Client: What chemical problem does this site on a bacterial TIGR01244 family sulfur transferase pose?

The target: MLTLITLTPQLTVAPQIEPSDIEQIAGLGFKSVINNRPDGEESGQPLNQAIEQHADQLGLAYVHLPVVGGQISEAQIHQFGELLQTLPQPILAFCRTGTRSSMLWSLASQDSAMFSERLQVATKQGFKLDGLGERFAQR

The starting nanobody: QLQLVESGGGLVQAGGSMRLSCAASGSVAGRLMGWHRQAPGKQRELVAAIYRDRLPYDDSVKGRFTISRDNTKNTVYLQMNSLKVEDTAVYYCARLDLKGPGRAYWGQGTQVTVSS

The two are predicted to dock like this:
């Protein structure tokens, strides 16, 4: 079952997807996919290459920007923000649970007002983002 | 490094047309190419994009602006018709390389000013 958590009309996050989910994702109108999960986190985890291959076959733009929880760098935040501005929309971003993707979205905010709004949206959707405010302030 | 240079901007009256060009120092064929704009005090926004043979971006300029490319000249164009004062902005050409973490290349921008 494909679980989709809408953060904005332009950005949806999800837990780990399967390569076979790409047909449904394209059929729902998504134009781009961002994979925020490193390969090899769990036994039986789909390889990024397999998901990328299906996305390529259906003409979806696909980017692998893997991040390790607790080790999100400034460069990764910047790159995620750039992808949100440059990829065709709507965009689906995924990791293991969607949490890292929602963290990246929140941290990529242009200012503290935007950050607070995004954090509220992600928290309302059920993501537990404790401590993210301190991380944003260090930026 | 890839260089993108925009040209063709300037002053135009509302209702008019203008064509922007983006000369690339490398290939544009099959790449994700985009036109973006940034008005004073606003965030940069995607205006039009082309990826392979798709025009995937739907926005407020749909039907008035058309992106195209000439692969032999490594040039991307933005044809802007029925211009409005609110289209006034700096227009940027971008190439997004999708392999790996997704790297964006930006031009320096060209000013478009639409007078009433």
């Amino acid at each position: 079952m494909l679980t989709l958590i809408t953060l904005t009309p332009q950005l949806t996050v999800a837990p780990q997807i399967e390569p076979s989910d790409i047909e449904q994702i394209a059929g729902l109108g998504f134009k781009s996919v961002i994979n925020n999960r490193p390969d090899g986190e769990e036994s039986g985890q789909p390889l990024n290459q397999a998901i990328e291959q299906h996305a390529d076959q259906l003409g979806l733009a696909y980017v692998h920007l893997p991040v390790v929880g607790g080790q999100i760098s400034e460069a990764q935040i910047h790159q995620f923000g750039e992808l949100l501005q440059t990829l065709p929309q709507p965009i689906l971003a995924f990791c293991r649970t969607g949490t890292r993707s929602s963290m990246l979205w929140s941290l990529a905010s242009q200012d503290s007002a935007m950050f607070s709004e995004r954090l509220q949206v992600a928290t309302k959707q059920g993501f537990k983002l404790d401590g993210l405010g301190e991380r944003f302030a260090q930026r | 490094q890839l260089q993108l240079v925009e040209s063709g901007g300037g002053l135009v009256q509302a209702g008019g047309s203008m064509r922007l060009s983006c000369a690339a120092s490398g290939s544009v064929a099959g790449r994700l190419m985009g036109w973006h704009r940034q008005a004073p005090g606003k965030q940069r926004e995607l205006v039009a994009a082309i990826y392979r043979d798709r025009l995937p971006y739907d926005d407020s300029v749909k039907g008035r602006f058309t992106i195209s490319r000439d692969n032999t000249k490594n040039t991307v164009y933005l044809q802007m018709n029925s211009l409005k004062v609110e289209d006034t902005a700096v227009y940027y050409c971008a190439r997004l390389d999708l392999k790996g973490p997704g790297r964006a290349y930006w031009g320096q921008g060209t000013q478009v000013t639409v007078s009433s």

Consultant: The surface mixes nonpolar side chains with acidic groups and exposed backbone, so a binder must cover greasy patches without stranding polar atoms. All structures and outcomes here are computed, and none is confirmed by experiment. Numbering runs sequentially along each chain, without an antibody scheme.

Client: Is the variant with p.Tyr51Ile and p.Arg54Tyr a stronger or weaker binder than the start?

Consultant: Far weaker, by prediction. In CDR2, Tyr51 rests against target Gly59, Leu60 and Ala61, while Arg54 only grazes the surface. The variant cannot be placed reliably, and neither edit can be blamed alone.

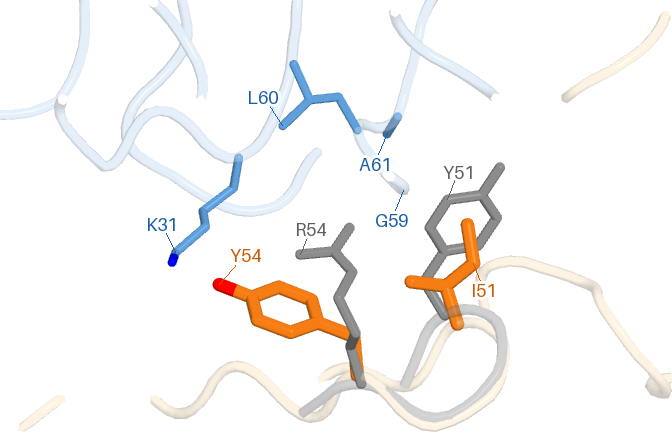
Edits p.Tyr51Ile and p.Arg54Tyr are overlaid on the earlier pose near target Lys31, Gly59, Leu60 and Ala61, with old side chains gray, new ones orange and target residues blue. Here and below, any dashes link polar atoms that lie close in one sampled model; the text goes by what most predictions agree on, which may be fewer bonds.

Client: How would you describe the impact of p.Leu98Tyr?

Consultant: Strongly negative, the predictions say. Leu98 in CDR3 lies against target Ala61 and Val63. With tyrosine no dependable binding geometry emerges, perhaps because the ring is too bulky.

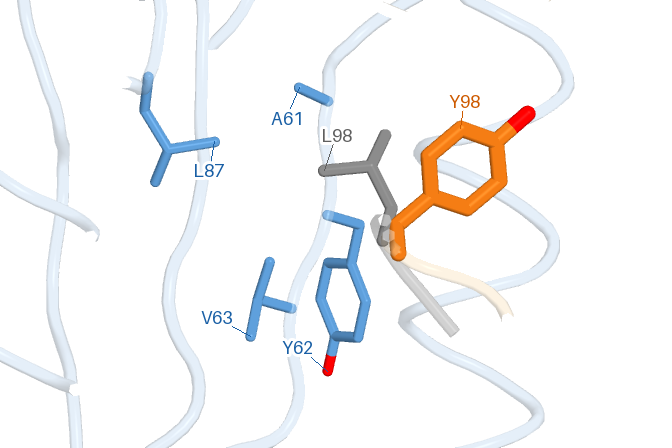
Edit p.Leu98Tyr is overlaid on the earlier pose near target Ala61, Tyr62, Val63 and Leu87.

Client: Does the binder attach better after p.Ala104Val?

Consultant: Yes, it is predicted to attach far better, and this becomes the working design. Alanine in CDR3 scarcely reaches target Glu82 and Thr86, whereas valine nestles against both. Its extra methyl groups probably fill a gap, although binder Leu96 loses touch with Thr86.

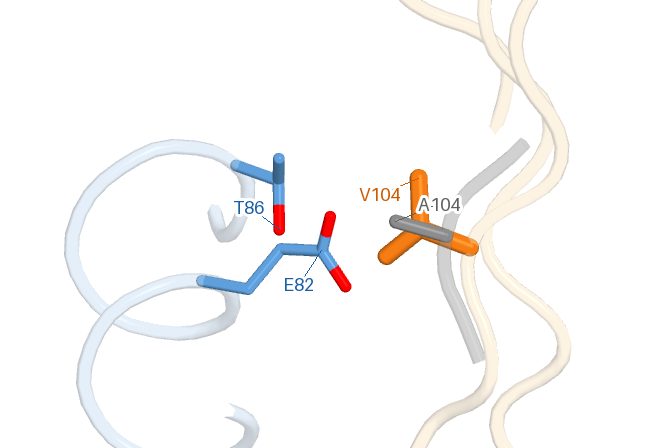
Edit p.Ala104Val is shown beside target Glu82 and Thr86.

Client: After p.Arg54Lys and p.Pro56Tyr, how well does it bind?

Consultant: Better, as modelled, so both CDR2 edits stay. Arg54 merely brushes target Leu58, while Lys54 settles against Gly59. Tyr56 keeps proline's contact with target Pro88, and binder Tyr57 leaves target Gln89. Either edit could supply the gain.

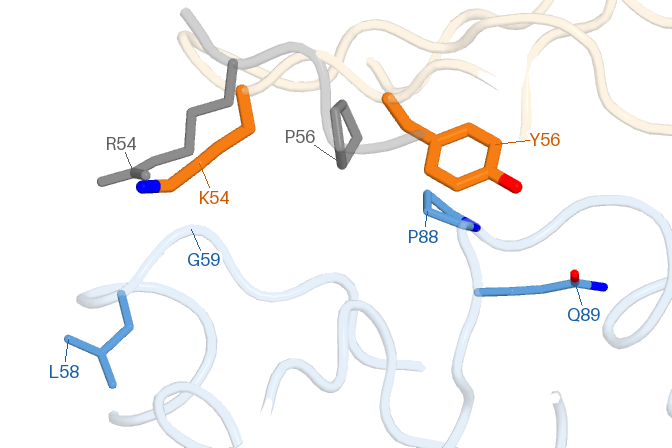
Edits p.Arg54Lys and p.Pro56Tyr appear with target Leu58, Gly59, Pro88 and Gln89.

Client: Is the p.Gly100Pro variant stronger or weaker than the working design?

Consultant: It is computed to be weaker. Gly100 in CDR3 shares a backbone hydrogen bond with target His64, which proline hardly touches. Proline lacks an amide hydrogen and restricts the backbone, and either could matter here.

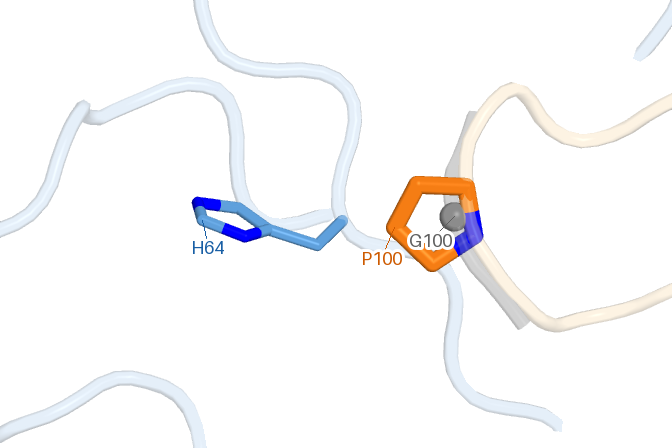
Edit p.Gly100Pro is shown beside target His64.

Client: What impact does p.Tyr51Arg have?

Consultant: Negligible, by prediction, so tyrosine stays. Arginine trades contact with target Gly59 and Ala61 for a salt bridge to Asp56, while binder Arg52 loses its packing and backbone hydrogen bond there. Gains and losses may cancel.

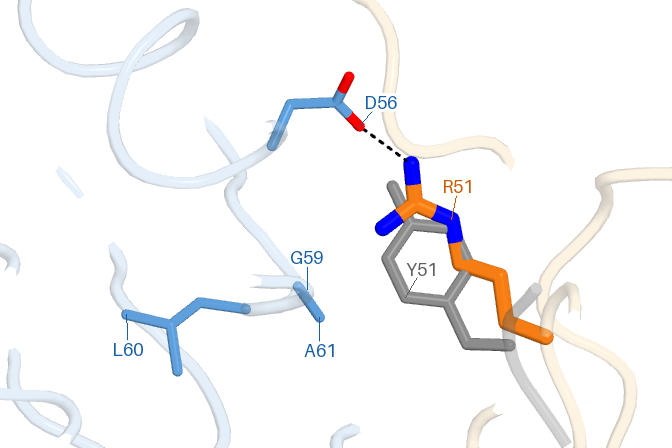
Edit p.Tyr51Arg appears with target Asp56, Gly59, Leu60 and Ala61.

Client: Does it attach better with p.Leu32Pro and p.Tyr51Thr?

Consultant: No, it is expected to attach far less well. The edits replace the CDR1 leucine touching target Pro88 and the ring covering Gly59 and Ala61. With no trustworthy placement for the variant, the cause remains open.

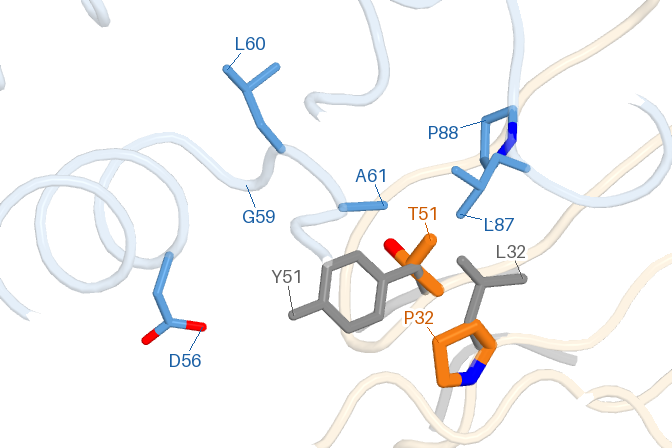
Edits p.Leu32Pro and p.Tyr51Thr appear with target Gly59, Ala61, Leu87 and Pro88.

Client: How well does it bind after p.Arg52Lys and p.Asp53Gly?

Consultant: About as well as before, in the predictions, and neither CDR2 edit is kept. Lysine preserves arginine's salt bridge to target Asp56 and the hydrogen bond to its backbone, suggesting that either cation serves. Binder position 53 makes no lasting contact in either form.

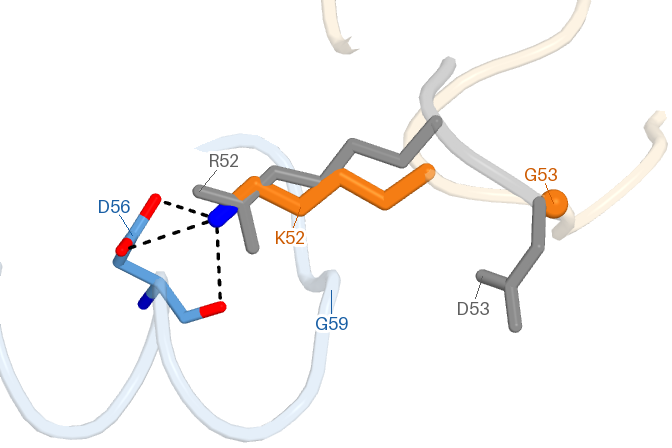
Edits p.Arg52Lys and p.Asp53Gly are shown near target Asp56 and Gly59.

Client: Is it stronger or weaker with p.Leu32Phe and p.Tyr51Val?

Consultant: Weaker, as modelled. Phe32 reaches target Thr86 as well as Pro88, while Val51 keeps Ala61 but loses Gly59. Contacts shift both ways elsewhere, with binder Val104 leaving target Glu82, so this round isolates no cause.

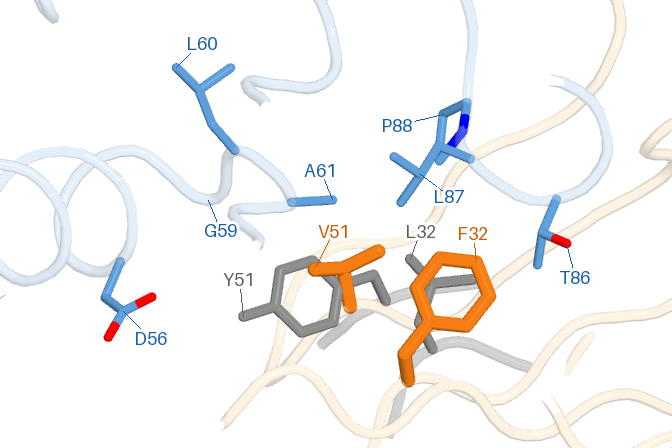
Edits p.Leu32Phe and p.Tyr51Val appear with target Gly59, Ala61, Thr86 and Pro88.

Client: What is the impact of p.Leu32Phe alone?

Consultant: The predicted effect is negative. Phenylalanine still meets target Pro88, but binder Tyr51 comes away from target Gly59 and Ala61. The larger side chain may disturb how CDR2 sits.

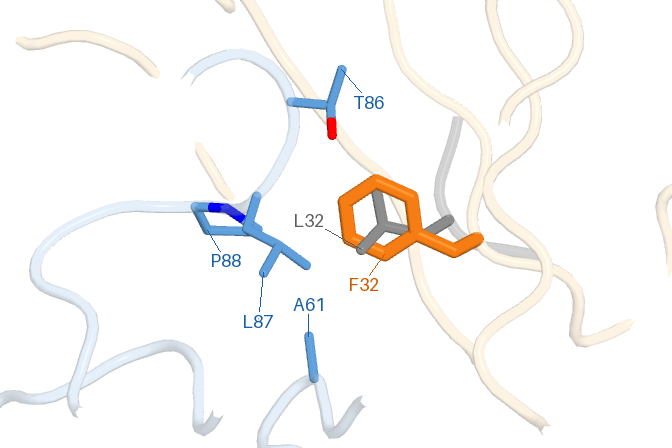
Edit p.Leu32Phe is shown with target Ala61, Thr86, Leu87 and Pro88.

Client: Does p.Leu98Asp make it attach better?

Consultant: No, less well, by prediction. Leucine leans on target Ala61, whereas aspartate only skims that strand. A short, charged side chain probably suits this nonpolar patch poorly, even though binder Lys99 gains a salt bridge to target Asp56.

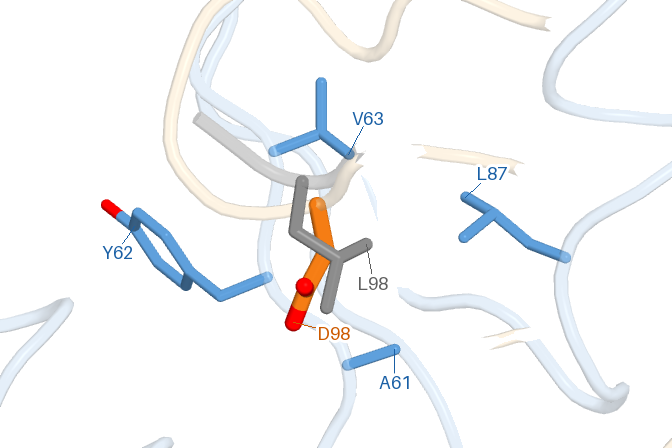
Edit p.Leu98Asp appears with target Ala61, Tyr62, Val63 and Leu87.

Client: After p.Leu32Ala, how well does it bind?

Consultant: Far less well, the predictions indicate. Leucine's contact with target Pro88 disappears, and alanine finds no stable replacement. A lone methyl group seems too short to span the gap.

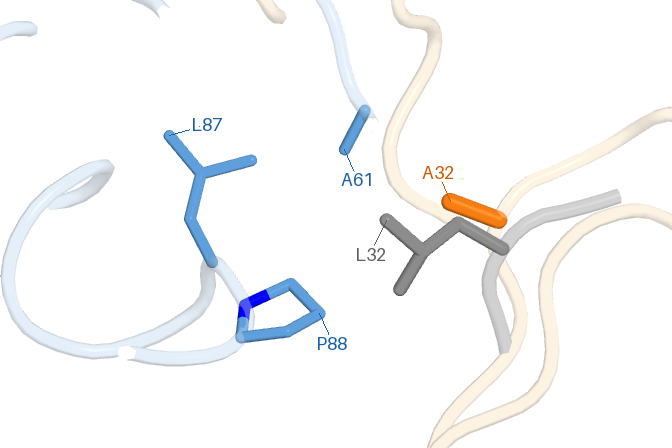
Edit p.Leu32Ala is shown near target Ala61, Leu87 and Pro88.

Client: Do p.Leu32Val and p.Tyr51Lys give a stronger or weaker binder?

Consultant: A far weaker one, as computed. Val32 still touches target Pro88, and Lys51 keeps Ala61 while exchanging Gly59 for a salt bridge to Asp56. These contacts do not explain so large a drop.

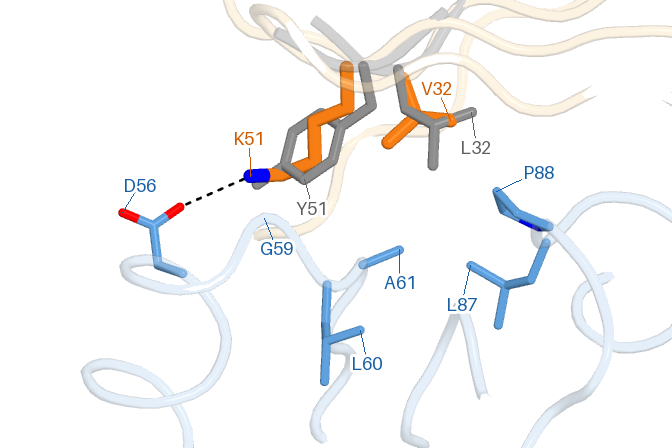
Edits p.Leu32Val and p.Tyr51Lys appear with target Asp56, Gly59, Ala61 and Pro88.

Client: How would you describe the impact of p.Gly102Pro?

Consultant: Positive, by prediction, and it joins the working design. Gly102 in CDR3 hydrogen-bonds through its backbone to target Gln79; proline instead tucks against Val63, Leu65 and Leu83. Binder Leu98 also regains target Val63. The added nonpolar contact apparently outweighs lost hydrogen bonds, including the one from binder Gly100 to target His64.

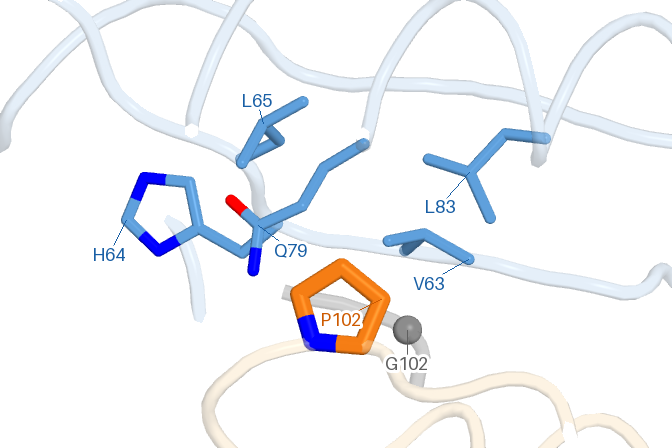
Edit p.Gly102Pro is shown with target Val63, His64, Leu65, Gln79 and Leu83.

Client: Does it attach better after p.Leu96Thr and p.Lys99His?

Consultant: Yes, it is predicted to, and both CDR3 edits carry forward. Thr96 replaces leucine's packing against target Thr86 and Leu87 with a hydrogen bond to Thr86. His99 gives up lysine's salt bridges to target Glu52 and Asp56 but hydrogen-bonds to Glu52. Framework Arg44 also gains a hydrogen bond to target Gln85. Better polar pairing may help, though the edits' shares are unknown.

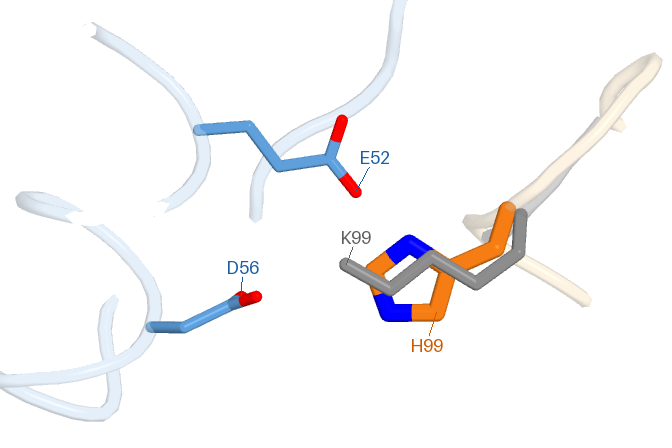
Edit p.Lys99His appears beside target Glu52 and Asp56.

Client: Which design comes out best overall?

Consultant: This one, predicted to bind far better than the start. It carries p.Arg54Lys, p.Pro56Tyr, p.Leu96Thr, p.Lys99His, p.Gly102Pro and p.Ala104Val.

Its sequence: QLQLVESGGGLVQAGGSMRLSCAASGSVAGRLMGWHRQAPGKQRELVAAIYRDKLYYDDSVKGRFTISRDNTKNTVYLQMNSLKVEDTAVYYCARTDLHGPPRVYWGQGTQVTVSS

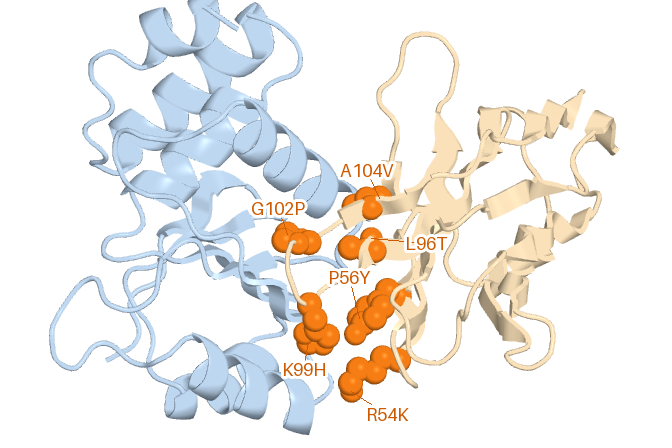
The whole final complex shows the target in pale blue, the binder in pale orange and side chains differing from the start as orange spheres.

Client: What does this target want from a binder?

Consultant: The predictions favor closely sized nonpolar side chains: binder Leu32 on target Leu87 and Pro88, Leu98 on target Ala61 and Val63, Pro102 on target Val63, Leu65 and Leu83, and Val104, alongside framework Trp106, on target Glu82 and Thr86.

Around these, they favor polar partners: a cation at binder position 52 for target Asp56, Thr96 for target Thr86 and His99 for target Glu52. Binder Thr96 and His99 are supported only as a pair, as are Lys54 and Tyr56. Position 51 accepts tyrosine or arginine.

On the binder, the predictions argue against alanine or phenylalanine at 32, tyrosine or aspartate at 98, and proline at 100.